User: What surface does this nanobody cover on its target, a DUF2188 domain-containing protein from Amycolatopsis?

Target: MAEGDVHTYYEDGLWKNRVEGGRRASNTSPRRVDAVLAGRQIARKRRVGHFVHTPEGEVETERDFRPRRTER

Starting nanobody: QVQLVESGGGLVQAGDSLTLSCAASGRTFSIKVLGWFRQHPGKEREFVASIWSVIGIKYYADSVKGRFTISRDDVKNMVYLQMNSLKPEDTAVYYCAAAERLRGGKSPEYYDYWGQGTQVTVSS

A model of the two together, with the target as the first chain:
Amino acid sequence: MAEGDVHTYYEDGLWKNRVEGGRRASNTSPRRVDAVLAGRQIARKRRVGHFVHTPEGEVETERDFRPRRTER
Amino acid sequence: QVQLVESGGGLVQAGDSLTLSCAASGRTFSIKVLGWFRQHPGKEREFVASIWSVIGIKYYADSVKGRFTISRDDVKNMVYLQMNSLKPEDTAVYYCAAAERLRGGKSPEYYDYWGQGTQVTVSS
Repeated sequence: MAEGDVHTYYEDGLWKNRVEGGRRASNTSPRRVDAVLAGRQIARKRRVGHFVHTPEGEVETERDFRPRRTER
Repeated sequence: QVQLVESGGGLVQAGDSLTLSCAASGRTFSIKVLGWFRQHPGKEREFVASIWSVIGIKYYADSVKGRFTISRDDVKNMVYLQMNSLKPEDTAVYYCAAAERLRGGKSPEYYDYWGQGTQVTVSS
């Protein structure tokens, strides 16, 4: 897992996005679809991984936007 | 190459509180998820709680939600399970577990390292 990966997860009735290294959720939504789309766009812009959790805490979906070439 | 050692188990009465501790040592930087499982006599291990390293996302089994809290201390490499409002059905051997993989769910098969277990007995 690379630093800065984005997690979309369910907590307290809301779907939330959090970036590794961040202290707070980046955004929240009552709808899973909206949170997943927002999290995907954050991960795409940052070129990091995106992990979507089930409400039960398992990773359901993984996407990796990291560049294929060696990073500097 | 991660070692986990539980402590804090014991005999308590129903309604009491107890805190379990898990000391992690070795290559702890590789750990992605830390969890607690428990095993009732004659049963398979069941999920209690987990916490994702770094991101801090927590999950709980329905049977313990609102009564148990998982937490960690990164400086001390400790993971804790605060158990409140204990019931006789919480009697079990409690195991600390750690996973290097990103799955970290409720299934024991996703966890790579295990402690020896600590007995918690709740009398009525």

Reply: The site spans several strands and neighbouring loops, though the starting design has no reliable pose. All structures and outcomes here are predictions, untested by experiment. Numbering is sequential along each chain, not by an antibody scheme.

User: G105S and K106L change two CDR3 residues with no defined contacts yet. Is that a predicted downgrade?

Reply: No, an upgrade, and it becomes the incumbent, the best design so far. Ser105 hydrogen-bonds to the backbone of target Gly57, while Leu106 rests against target Glu56 and Glu58. Together they probably anchor CDR3.

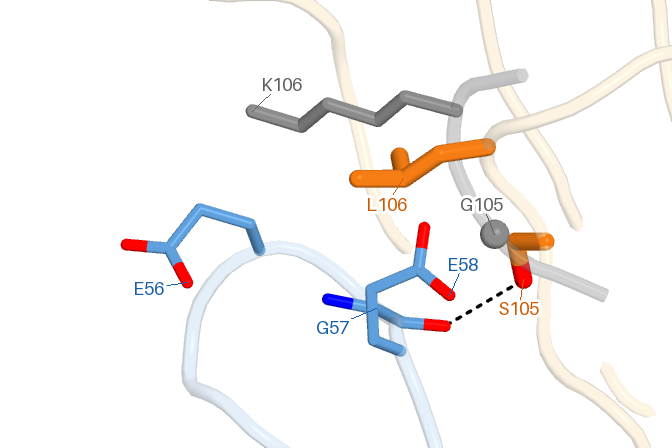
G105S and K106L beside target Glu56, Gly57 and Glu58, with old side chains gray, new ones orange and target residues blue. Throughout, dashed lines are the polar contacts of just the one model drawn; only those that persist from model to model count as bonds in the text.

User: CDR2's Ile57 touches target Tyr9. Is predicted binding preserved, improved or reduced following I57V?

Reply: Improved, so this becomes the incumbent. Valine keeps the contact, binder Ile55 also reaches Tyr9, and Ser105 and Leu106 gain backbone hydrogen bonds to target Glu58. The smaller side chain may allow closer seating.

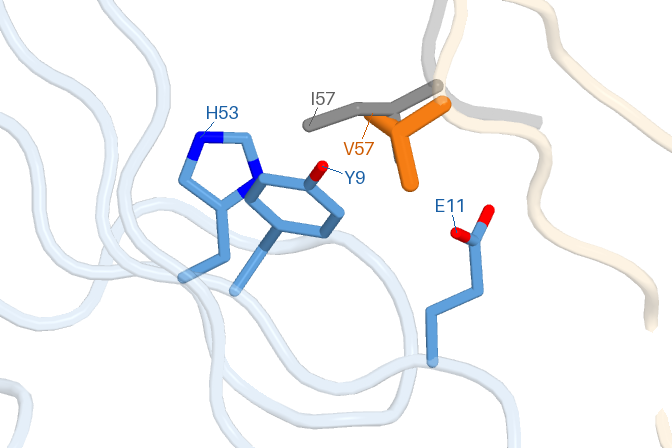
I57V near target Tyr9, Glu11 and His53.

User: Binder Ser53 has no lasting contact, Val54 touches target Glu20, and Leu102 touches target Phe51. Does S53V with V54L and L102N bind more poorly, as my colleague thinks?

Reply: No, it is predicted to bind more strongly, and all three carry forward. Val53 makes no lasting contact, but Leu54 adds a backbone hydrogen bond to target Gly21. Asn102 touches target His7 and Phe51 and hydrogen-bonds to Glu20, which also gains a salt bridge from binder Lys32. Polar partners plausibly suit that carboxylate, though no substitution is isolated.

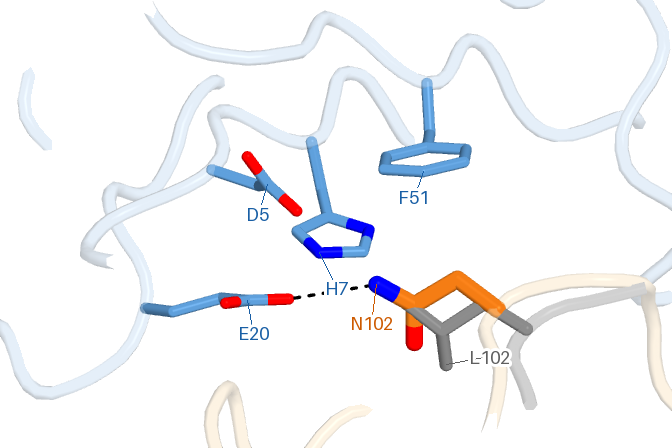
L102N among target Asp5, His7, Glu20 and Phe51.

User: N102F replaces that asparagine, and S107R a serine grazing target Glu58. Is this a downgrade?

Reply: Yes, a large predicted one, so the incumbent stays. Phe102 fits against the same residues but cannot hydrogen-bond to Glu20, and the Lys32 bridge disappears. Arg107 finds no steady partner. Leaving Glu20 unpaired may contribute.

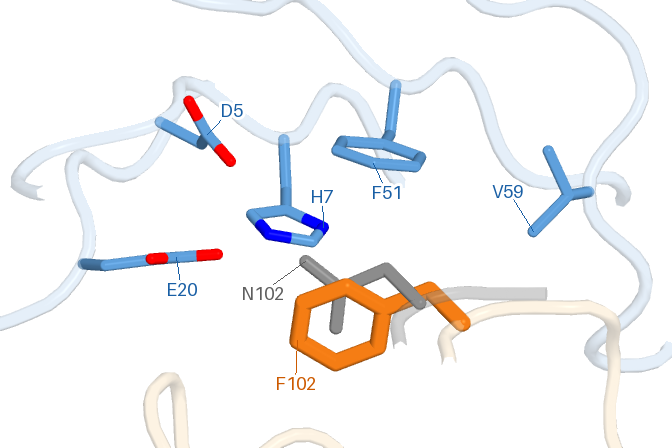
N102F among target His7, Glu20 and Phe51.

User: Binder Ile55 contacts target His7, Tyr9, Arg18 and Glu20, while Arg103 skims target Glu58 and Val59. What does I55L with R103T do?

Reply: It reduces predicted binding. Leu55 loses Tyr9 and Glu20, and Thr103 meets target Phe51. New bonds to target Asp5 and Val59 apparently cannot offset these losses and looser CDR3 contact with Gly57 and Glu58.

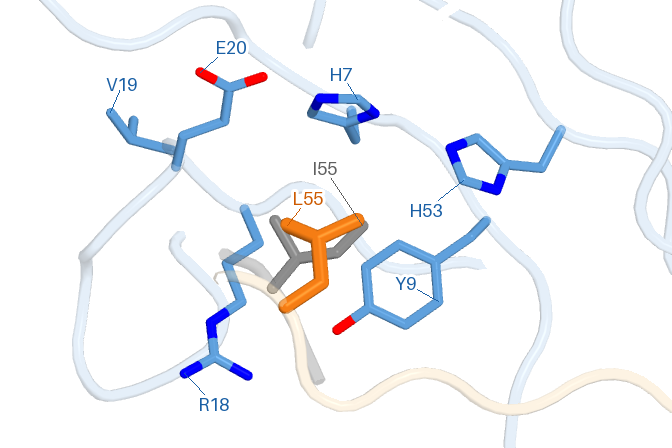
I55L near target His7, Tyr9, Arg18 and Glu20.

User: K32R, I55V and R103W alter the Glu20 salt bridge, that isoleucine and that arginine. Is my colleague right to expect poorer binding?

Reply: Yes, the prediction is far poorer. Arg32 forms no bridge despite its charge, Val55 misses target Tyr9, and Trp103 only brushes target Val59. Side-chain shape may matter, but the blame cannot be divided.

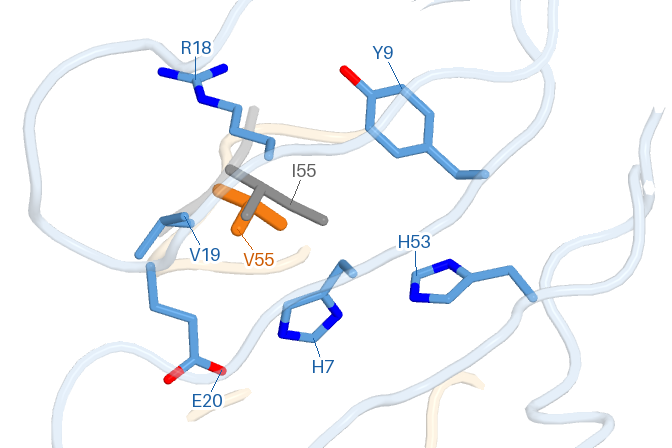
I55V near target His7, Tyr9, Arg18 and Glu20.

User: Leu106 lies against target Gly57 and Glu58, with a backbone hydrogen bond to the latter. Is L106F a downgrade?

Reply: Yes, a severe one in the model. Phenylalanine touches only target Glu56, and binder Ser105 loses its backbone-to-backbone bond with Gly57. The ring seems too bulky to sit close to this loop.

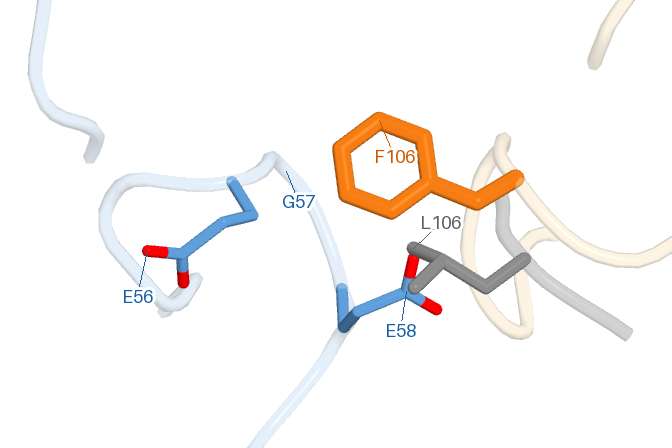
L106F beside target Glu56, Gly57 and Glu58.

User: Binder Tyr59 hydrogen-bonds to target His53 and covers Pro55 through Gly57, while Asn102 bonds to Glu20. How does binding fare after Y59S with N102T?

Reply: It is predicted to fall sharply, with no trustworthy pose remaining. Both replacements may be too short to reach those partners.

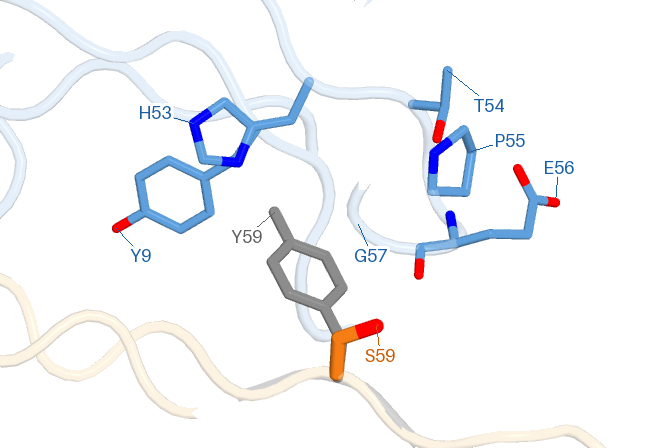
Y59S, overlaid on the earlier design's pose, near target His53, Pro55 and Gly57.

User: N102L, L106M and Y110S replace the Glu20-bonding asparagine, the leucine on Gly57, and a tyrosine hydrogen-bonded to target Glu58. My colleague expects weaker binding. Do you?

Reply: Yes, much weaker by prediction. Leu102 keeps only target Phe51, the Lys32 bridge goes, and Ser110 loses contact. Met106 holds Glu58 but leaves Gly57. Losing polar partners for both glutamates is a plausible cause.

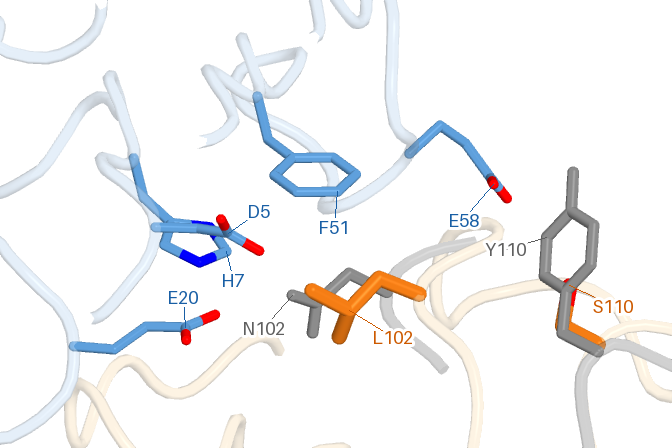
N102L and Y110S with target His7, Glu20, Phe51 and Glu58.

User: Is I55L alone, at the position touching target His7, Tyr9, Arg18 and Glu20, a downgrade?

Reply: Yes, a computed downgrade. Leucine keeps the backbone hydrogen bond to Arg18 but loses Tyr9, and CDR3 loosens. Isoleucine's particular length and branching seem to fit best.

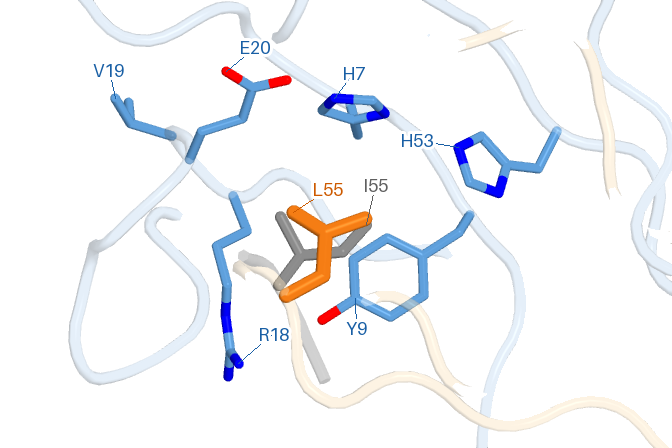
I55L among target His7, Tyr9, Arg18 and Glu20.

User: Leu54 touches target Glu20 and bonds to Gly21, while Arg103 is peripheral. Do L54S and R103G preserve, improve or reduce binding?

Reply: They reduce it in the model. Ser54 loses the Gly21 bond, and Gly103 hardly meets the target. Bonds to target Asp5 and Val59 appear as Ser105 slips from Gly57, suggesting an unhelpful shift.

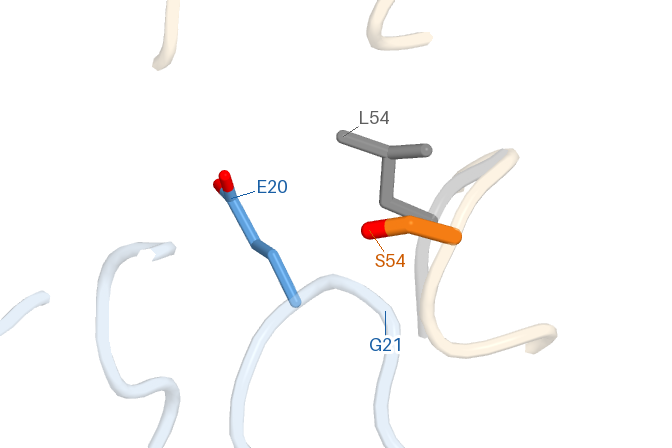
L54S beside target Glu20 and Gly21.

User: Y59F and Y110H change the tyrosines bonded to target His53 and Glu58. Is my colleague right that binding suffers?

Reply: Yes, heavily in the prediction, and no dependable pose emerges. Phenylalanine lacks the hydroxyl and histidine is shorter, so both hydrogen bonds may be lost, though neither substitution is isolated.

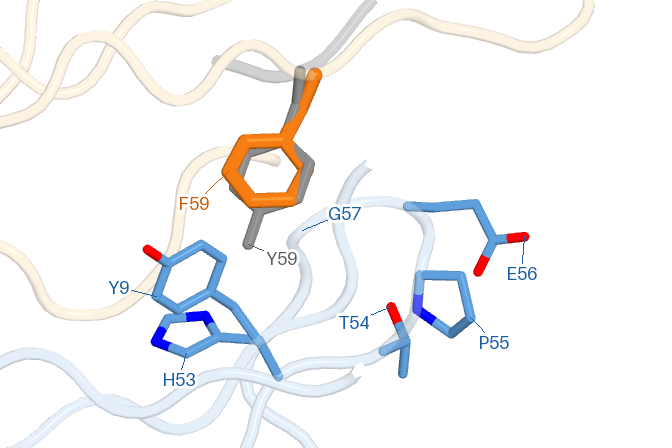
Y59F near target His53, Pro55 and Gly57.

User: L54Q changes the leucine on target Glu20, and G104Y a glycine grazing target Gly57 through Val59. Is this a downgrade?

Reply: Yes, a large predicted one. Gln54 retains leucine's contacts and Tyr104 adds little. Binder Arg103 gains a salt bridge to target Glu62, but Ser105 and Tyr110 lose hydrogen bonds. Glycine's flexibility may be needed to shape CDR3.

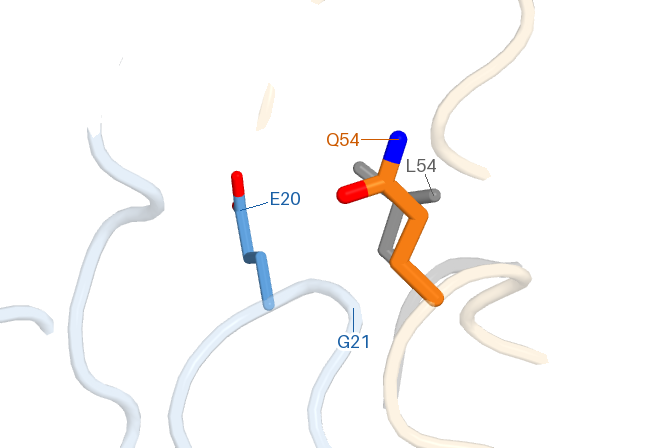
L54Q beside target Glu20 and Gly21.

User: Binder Trp52 contacts target His7, His53 and Val59. What follows W52H with G104H and Y110V, which replace that glycine and the Glu58-bonding tyrosine?

Reply: Predicted binding drops steeply. His52 touches His7 and Glu20, and Val110 touches nothing steadily. His104 meets His53 and Gly57, perhaps displacing Ser105, which loses its whole hold on Gly57.

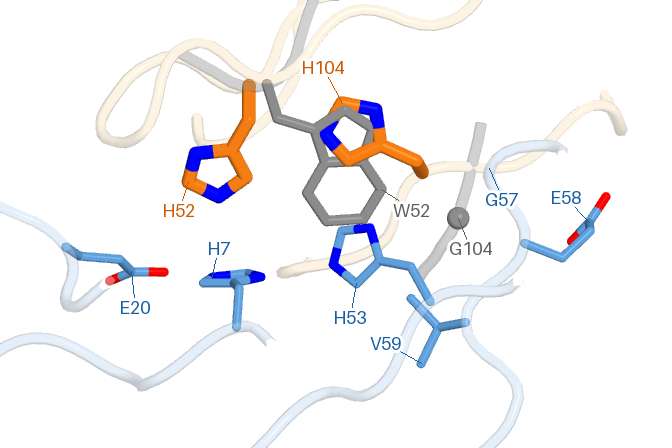
W52H and G104H near target His7, Glu20, His53 and Gly57.

User: My colleague thinks W52Y alone, replacing that tryptophan, weakens binding. Is that true?

Reply: The model agrees. Tyrosine keeps target His53 and Val59 and bonds to Gly57's backbone, but loses His7, while binder Tyr110 leaves Glu58. The larger indole probably spans this patch better.

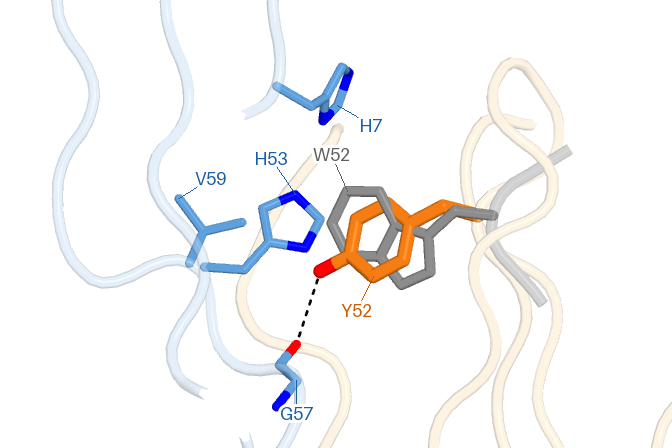
W52Y among target His7, His53, Gly57 and Val59.

User: Ser105 hydrogen-bonds to target Gly57. Is S105N a downgrade?

Reply: Yes, by prediction. Asparagine trades those bonds for simple contact with target Glu58, which Tyr110 releases. Serine's compact hydroxyl likely fits closer to the backbone.

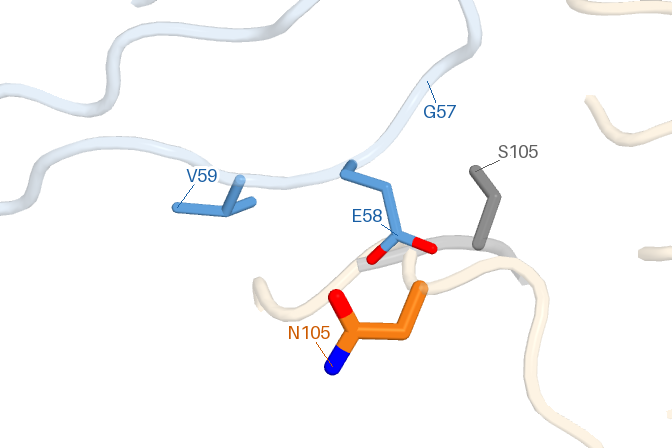
S105N beside target Gly57, Glu58 and Val59.

User: How do I55T and L106I affect binding, given Ile55's contacts around target Tyr9 and Leu106's with Gly57 and Glu58?

Reply: They greatly reduce it in the model. Thr55 merely brushes target Arg18, and Ile106 touches Glu58 without the backbone bond. Added polarity at 55 and altered branching at 106 may both hurt.

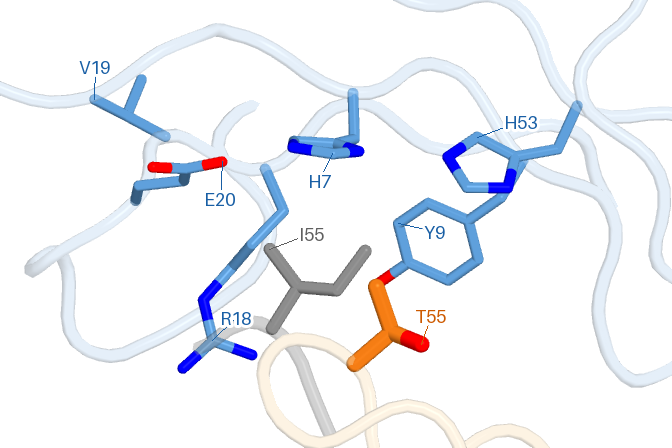
I55T near target His7, Tyr9, Arg18 and Glu20.

User: Which design is best overall, and what does this target want?

Reply: The incumbent carrying S53V, V54L, I57V, L102N, G105S and K106L is predicted to be far better than the start, with a confident interface.

Final nanobody: QVQLVESGGGLVQAGDSLTLSCAASGRTFSIKVLGWFRQHPGKEREFVASIWVLIGVKYYADSVKGRFTISRDDVKNMVYLQMNSLKPEDTAVYYCAAAERNRGSLSPEYYDYWGQGTQVTVSS

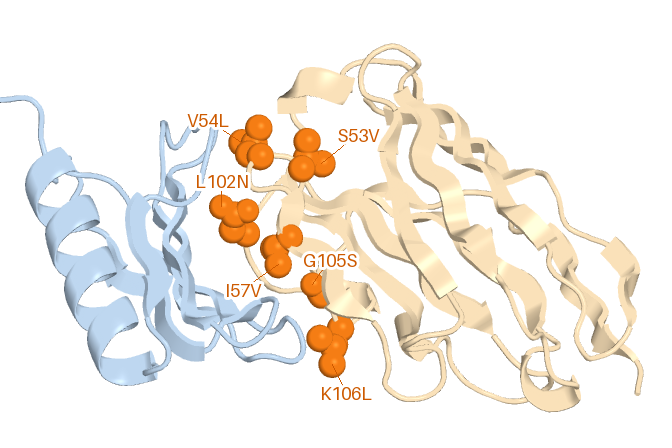
The final complex, with the target pale blue, the binder pale orange and side chains changed from the start as orange spheres.

On the target's strands, the predictions favor closely fitted hydrophobic side chains in CDR2: broad Trp52 across His7, His53 and Val59, with Ile55 and small Val57 against Tyr9. Along the target's Pro55 to Glu58 loop, they favor compact Ser105 and Leu106 making backbone hydrogen bonds.

With less certainty, because these positions change only in combination, they favor binder Lys32, Asn102 and Leu54 around target Glu20, tyrosines at 59 and 110 bonding to target His53 and Glu58, and glycine at 104.

They disfavor extra bulk at binder positions 104 to 106, reshaping Ile55, and removing the glutamates' polar partners. New contacts elsewhere do not rescue variants that loosen the hold on target Gly57 and Glu58.